# Binding a Bacterial Toxin 35 Domain, One Swap at a Time

The target is a Bacterial toxin 35 domain-containing protein from Bacillota; the binder is a 65-residue minibinder.

Target sequence: MPSSKVHDAIGKLNSNQIKHIINGSKKSNHQWEKLVPDKNWGKIKEIIIDVMHNGADIPYKSVSSRVKMVNGQLVQVTYKKLPDGTIRISDAWVK

Starting binder, which serves as the first template: MTEDQANRLLNRIMRENPRQRAMVLEHIDKGSMTLAELSAAIKAVYADQGMTYEQALAEIEAEEQ

Folding the sequences together gives this model.
Amino acid sequence: MPSSKVHDAIGKLNSNQIKHIINGSKKSNHQWEKLVPDKNWGKIKEIIIDVMHNGADIPYKSVSSRVKMVNGQLVQVTYKKLPDGTIRISDAWVK
Amino acid sequence: MTEDQANRLLNRIMRENPRQRAMVLEHIDKGSMTLAELSAAIKAVYADQGMTYEQALAEIEAEEQ
């Protein structure tokens, strides 16, 4: 996956999307503290970029998904590939 | 199994072994998954085919030479 498309996708996340990625929802803790104890977005962002570049494509519901083992924990990132080839990150969590 | 080895084998399974994907995906969908759990799932996939994960890694390393 081209590096510029991944970085552009990260740059398009708004604050509400970033908060959801970091914290998850009431129903689903994203468990980022297992890898990033302070839940620093800069460090979480770098892990997401690594998974998008180097992760394995897996099926996940109706969206695209990649997974990678990162420091002993499996990380999953979901995204949508738009018709023009741009990428939109949907979500990311530690499984 | 090292983390790098597990990631390389997972990538191969997902690209090249559609029937084996279901076995690994079943483990991934069980929630929290550690390196030990992923390694066990990968070992089980190759054992089902009558081979070791070390044989699969040797093939990958030979292809990269």

Every structure and every binding outcome below is a computed prediction; nothing has been measured.

## 1. S32D

S32 sits in the binder's loop between helices 1 and 2 of its contact surface and the third helix, where it only grazes the target's K95. The swap replaces a small neutral side chain with a negatively charged one. Does the S32D mutant bind the target less well than the template?

No, it is predicted to bind better. D32 forms a salt bridge with the target's K34, and its backbone hydrogen-bonds with the backbone of K95. Elsewhere, the binder's M14 loses its contact with A56. The likely gain is one of charge: an acid suits a patch containing two lysines. S32D stays in the template.

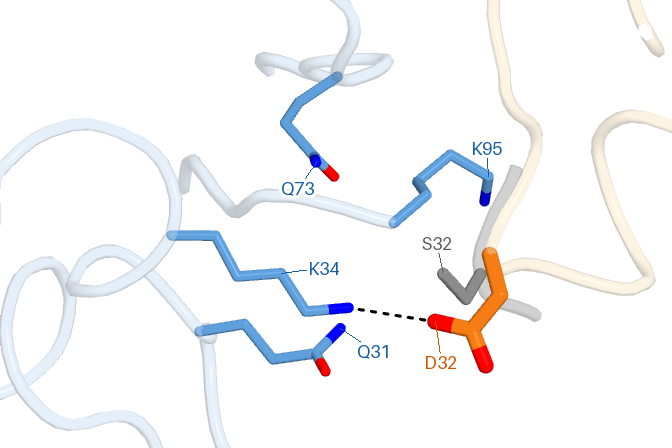
Close-up of S32D, with the old side chain in gray, the new one in orange and the target's Q31, K34, Q73 and K95 in blue. Dashes in these pictures mark polar contacts in a single prediction; the text counts only contacts that most of the models share.

## 2. N7L

N7, in the binder's helix 1, lies against the target's K68 and M69, and its side chain hydrogen-bonds to the backbone of M69. The swap puts a greasy leucine of similar size there. Following N7L, how does the mutant compare with the template in its binding to the target?

It is predicted to bind much worse. The model no longer settles on a reliable placement for the mutant, so there are no new contacts to read. A plausible reason is that leucine cannot make the hydrogen bond that the amide of N7 makes to M69. The template keeps N7.

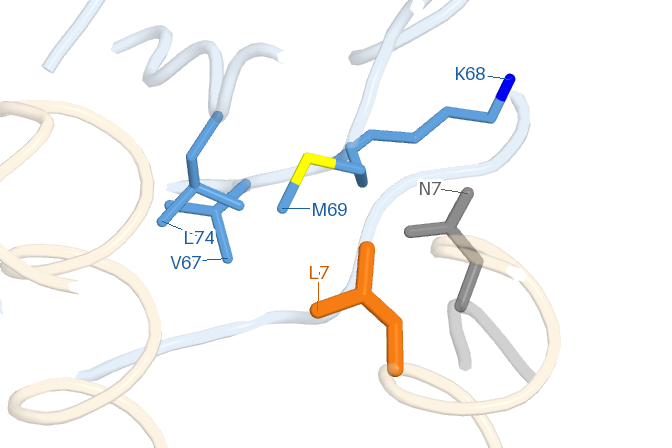
Close-up of N7L, the variant laid onto the earlier design's pose, with the target's V67, K68, M69 and L74.

## 3. T34L

T34 is a loop residue of the binder that makes only light contact with the target's M69 and G72. Leucine is larger and loses the hydroxyl. How is the thermodynamic favourability of binding affected by T34L?

It is predicted to go down. L34 still only skims M69 and G72, and now Q73 as well. The added bulk buys no firm contact, perhaps because a greasy side chain gains little beside polar Q73, though the contacts alone do not account for the loss. T34 remains.

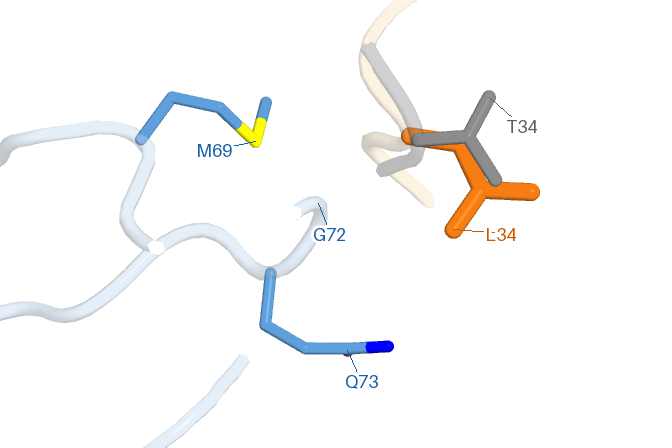
Close-up of T34L, with the target's M69, G72 and Q73.

## 4. E3D and I28V

Two swaps arrive together, each shortening a side chain. E3, in helix 1, lies along the target's M69, V70 and N71, and its side chain hydrogen-bonds to the backbone of N71 and G72. I28, in helix 2, rests on L74 and K95. Does the double mutant bind the target less well than the template?

Yes, less well, by the model's estimate. D3 keeps the hydrogen bonds but touches only M69 with any firmness, and V28 has no lasting contact with the target. The binder's N11 also shifts its hydrogen bond from the backbone of G55 to that of N54. Both smaller side chains probably cover less of the target, but the pair cannot be separated here. Neither swap is kept.

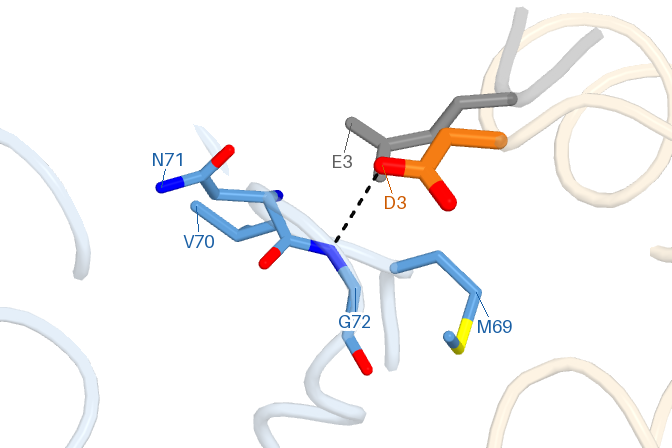
Close-up of E3D, with the target's M69, V70, N71 and G72.

## 5. E3D, L10Y and L38M

E3D returns with two new partners. In the template, E3 makes the contacts just described, L10 in helix 1 sits against the target's A56, and L38 in helix 3 sits against M69. Following these three swaps, how does the mutant compare with the template in its binding to the target?

It is predicted to bind far worse, and the model finds no dependable pose. With no contacts to compare, the blame cannot be assigned. Tyrosine is bulkier than leucine and carries a polar hydroxyl, so L10Y may contribute, but that is only a possibility. All three positions revert.

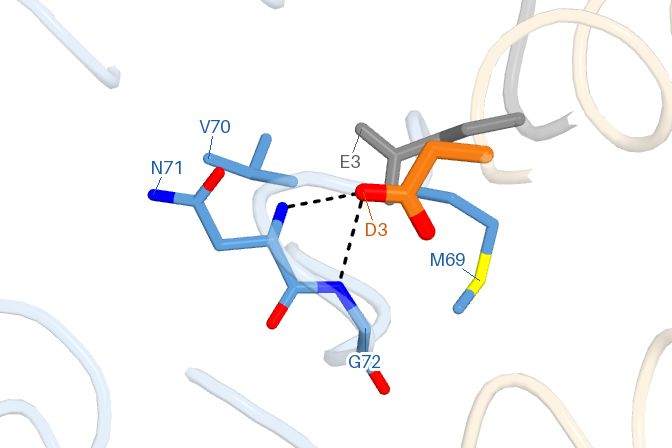
Close-up of E3D, with the target's M69, V70, N71 and G72.

## 6. E16S

E16 lies in the binder's loop after helix 1 and has no lasting contact with the target. Serine is smaller and removes the negative charge. How is the favourability of binding affected by E16S?

It is predicted to go up. S16 touches nothing on the target either, but nearby M14 now rests on A56 and D57. Removing an acid from the neighbourhood of the target's D57 may help, though the contacts do not show this directly. E16S joins S32D in the template.

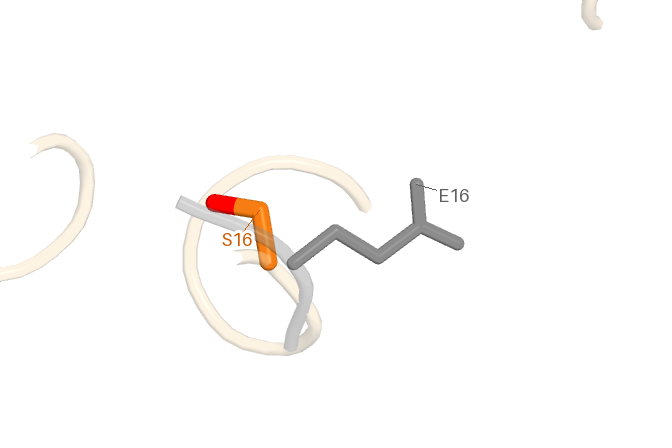
Close-up of E16S, with no target residue close enough to be drawn.

## 7. N11Q and V24L

N11, in helix 1, touches the target's A56, and its side chain hydrogen-bonds to the backbone of G55. V24, in helix 2, makes no lasting contact. Both swaps lengthen the side chain. Does the double mutant bind the target less well than the template?

No, the prediction is that it binds better. Q11 hydrogen-bonds to the backbone of both N54 and G55 and lies against G55 and A56, while L24 still touches nothing. Around them, L10 gains V67, L35 gains M69, and the backbone of M33 pairs with that of L74; M14 gives up A56 and D57. The longer Q11 probably reaches more of the target, but V24L could also matter. Both swaps are carried forward.

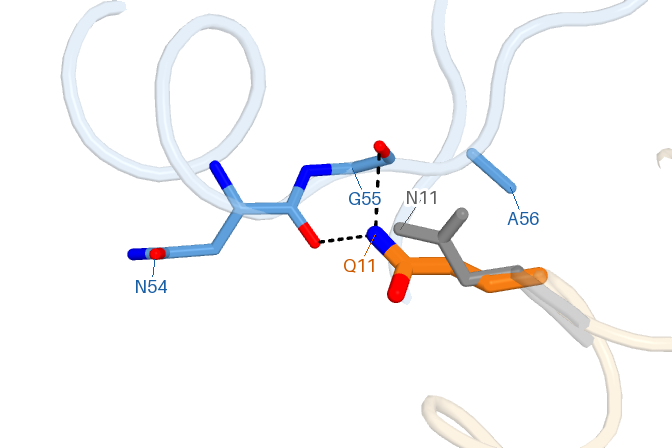
Close-up of N11Q, with the target's N54, G55 and A56.

## 8. Q11D

The same position changes again. Q11 holds the N54 and G55 backbone and touches G55 and A56; aspartate is shorter and negatively charged. Following Q11D, how does the mutant compare with the template in its binding to the target?

It is expected to bind comparably. D11 keeps only its contact with A56, losing both hydrogen bonds. The inference is that those bonds add little to the predicted strength. With no gain to bank, the template keeps Q11.

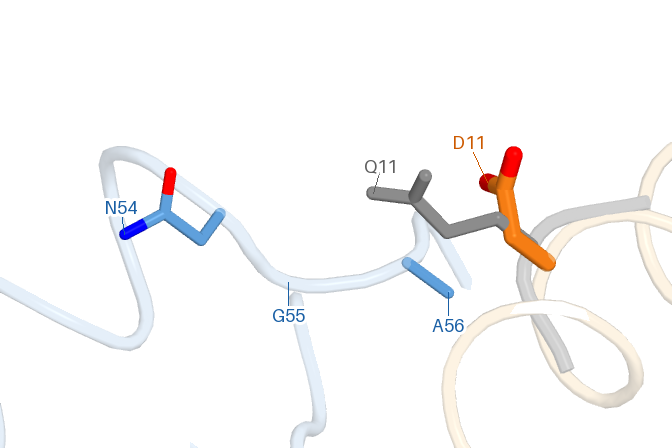
Close-up of Q11D, with the target's N54, G55 and A56.

## 9. P18A, A36G and E37N

P18 is in the binder's helix 2, and A36 and E37 are in helix 3. None has a lasting contact with the target. How is the favourability of binding affected by the three swaps together?

It is predicted to go up. The new residues A18, G36 and N37 do not touch the target either. The backbone of D32 gains a hydrogen bond with that of K95, whereas N7 loses K68 and Q11 loses its hydrogen bond to N54. These mixed changes do not explain the gain, and nothing shows which swap matters. All three enter the template.

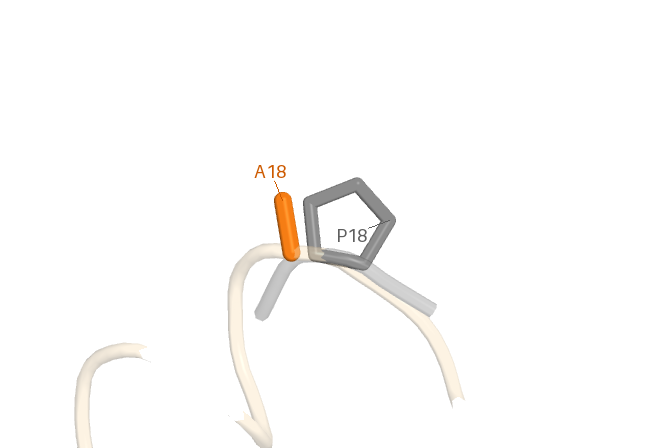
Close-up of P18A, with no target residue close enough to be drawn.

## 10. M14K, M33G and L35A

Here three greasy contact residues change at once. M14 sits on the target's I58. M33 covers L74, and its backbone bonds with L74 and K95. L35 covers M69, and its backbone bonds with G72. Does the triple mutant bind the target less well than the template?

Yes, far less well, according to the prediction. K14 only brushes D57, G33 keeps its backbone bonds but has no side chain to cover L74, and A35 just grazes M69 and G72. L10 loses A56, L25 trades P59 for Y60, and D32 loses its backbone bond. R21 gains I58 and Q11 regains N54, without making up the deficit. Lost greasy surface is the likely theme, though the swaps' shares are unknown. All three are dropped.

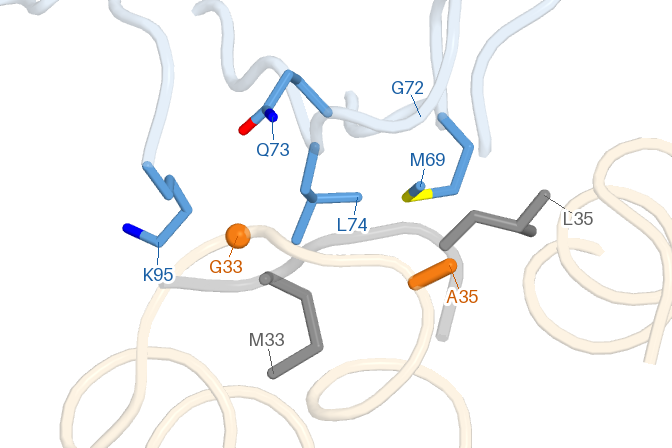
Close-up of M33G and L35A, with the target's M69, G72, Q73, L74 and K95.

## 11. L25F, G31Y and L38M

L25, in helix 2, touches the target's I58 and P59; G31, in the loop, barely meets K95; L38, in helix 3, rests on M69. Following these swaps, how does the mutant compare with the template in its binding to the target?

It is predicted to bind much worse. F25 keeps I58 but loses P59, Y31 finds no lasting contact, and M38 holds M69 and adds L74. Q11 gains a hydrogen bond to N54, yet D32 and M33 both lose their backbone bonds with K95. The larger side chains may disturb the loop's fit, but no single swap can be blamed. The template is unchanged.

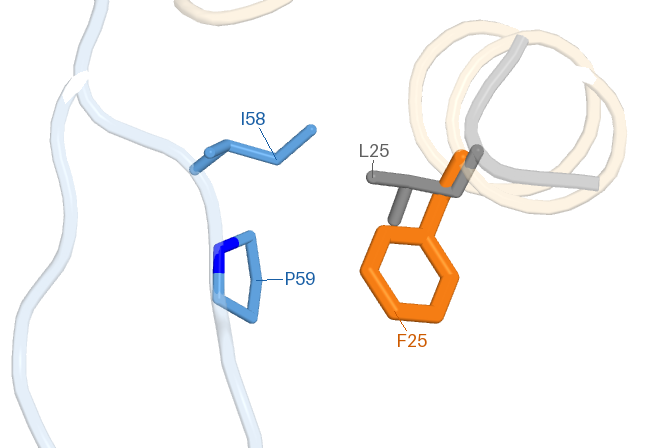
Close-up of L25F, with the target's I58 and P59.

## 12. Q11S

Q11 now hydrogen-bonds to the backbone of G55 and touches A56. Serine is much smaller. How is the favourability of binding affected by Q11S?

It is predicted to be essentially unaffected. S11 barely reaches A56 and makes no hydrogen bond, while L35 gains a contact with G72. As with aspartate, the model seems to ask little of this side chain. Q11 stays.

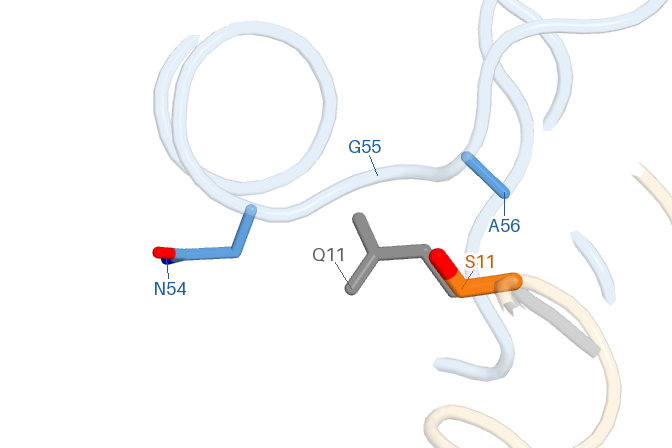
Close-up of Q11S, with the target's N54, G55 and A56.

## 13. L10E

L10 touches the target's A56 and V67. Glutamate puts a negative charge in its place. Does the L10E mutant bind the target less well than the template?

Yes, and the predicted loss is large: the model no longer gives a trustworthy pose. A charged side chain probably pays too high a price beside greasy A56 and V67. L10 is retained.

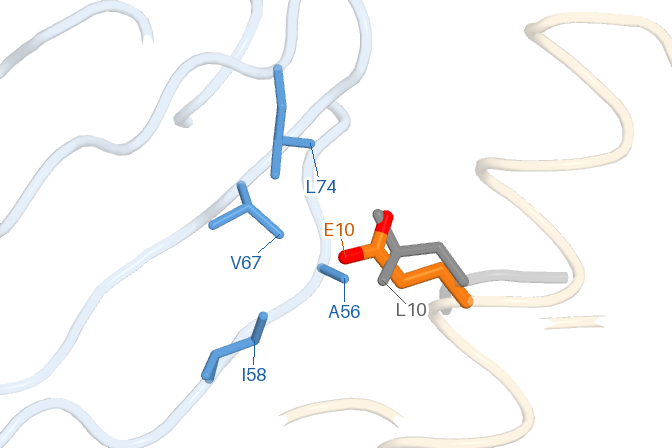
Close-up of L10E, with the target's A56, I58, V67 and L74.

## 14. M33S

M33 covers the target's L74, and its backbone bonds with L74 and K95. Serine is small and polar. Following M33S, how does the mutant compare with the template in its binding to the target?

It is predicted to bind worse. S33 hydrogen-bonds to Q73 and touches L74 and K95, but its backbone keeps only the bond with L74, and D32 loses its own with K95. N7 regains K68, and Q11 regains N54 and G55. Serine's smaller, less greasy surface is the likely drawback. M33 stays.

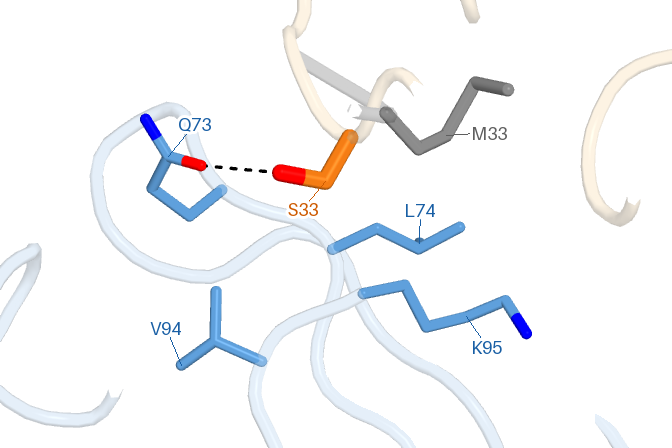
Close-up of M33S, with the target's Q73, L74, V94 and K95.

## 15. L10I

L10 is tested once more, against A56 and V67, this time with a side chain equally greasy but branched differently. How is the favourability of binding affected by L10I?

It is predicted to go down. I10 still touches A56 but loses V67, so shape seems to count here as well as greasiness. The template keeps L10.

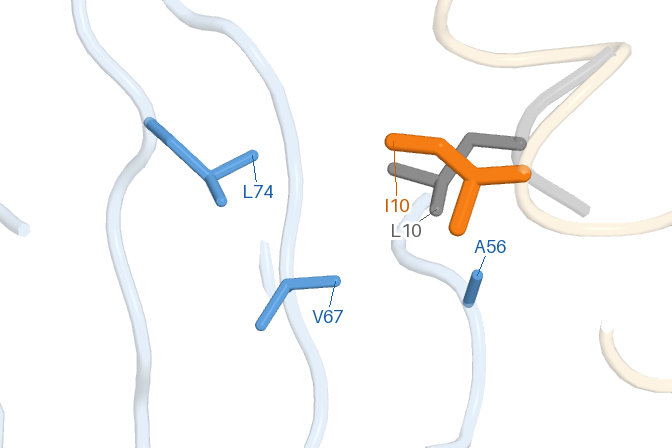
Close-up of L10I, with the target's A56, V67 and L74.

## 16. E3M and I28M

E3 touches M69, V70 and N71 and hydrogen-bonds to the backbone of N71 and G72; I28 rests on L74 and K95. Methionine replaces both. Does the double mutant bind the target less well than the template?

Yes, less well, as modelled. M3 keeps all three packing contacts but cannot make the hydrogen bonds, and M28 only skims I58, L74 and K95. L10 loses A56, and D32 loses its backbone bond. The missing hydrogen bonds are a reasonable suspect, but I28M may share the cost. Both swaps are set aside.

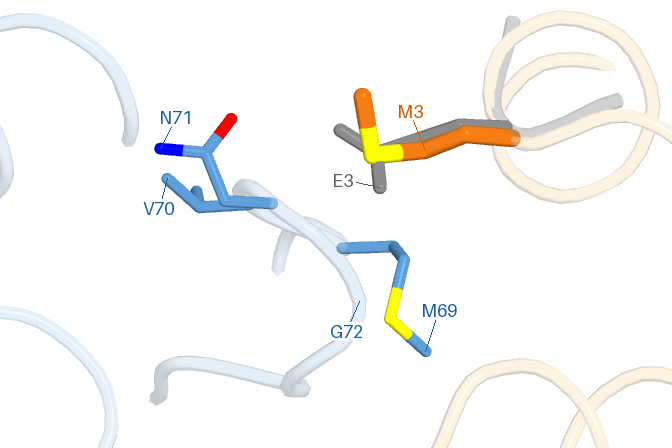
Close-up of E3M, with the target's M69, V70, N71 and G72.

## The best design

The template left standing is the overall best, and its predicted binding is far better than the starting design's. It carries N11Q, E16S, P18A, V24L, S32D, A36G and E37N.

Final binder sequence: MTEDQANRLLQRIMRSNARQRAMLLEHIDKGDMTLGNLSAAIKAVYADQGMTYEQALAEIEAEEQ

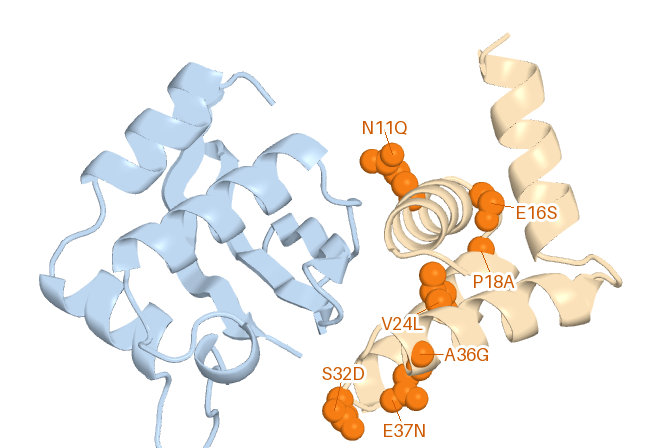
The whole final complex, with the target in pale blue, the binder in pale orange and the side chains that differ from the start as orange spheres.

## What this target wants from a binder

The predictions favor a greasy core with polar residues at chosen points. L10 is the clearest case: glutamate and isoleucine each lose alone, so the position wants leucine against A56 and V67. M33 should stay large and greasy over L74, since serine alone costs binding. M14, L25, L35 and L38 also touch the target's greasy surface, but their swaps were tested only in groups, so keeping them is the cautious choice.

N7 wants its amide, which reaches the backbone of M69; leucine there is heavily penalized. E3 and I28 look well suited to their places, though every swap at either came with others. Position 11 is forgiving: aspartate and serine do about as well as glutamine.

In the loop, an acid at 32 is favored near K34 and K95, although the K34 salt bridge is absent from the final predicted interface. T34 is better left alone than made greasier. Positions away from the contacts can matter too, as E16S shows, for reasons the contacts leave largely open. Above all, avoid placing charge against A56 and V67, or trading away N7's hydrogen bond for grease.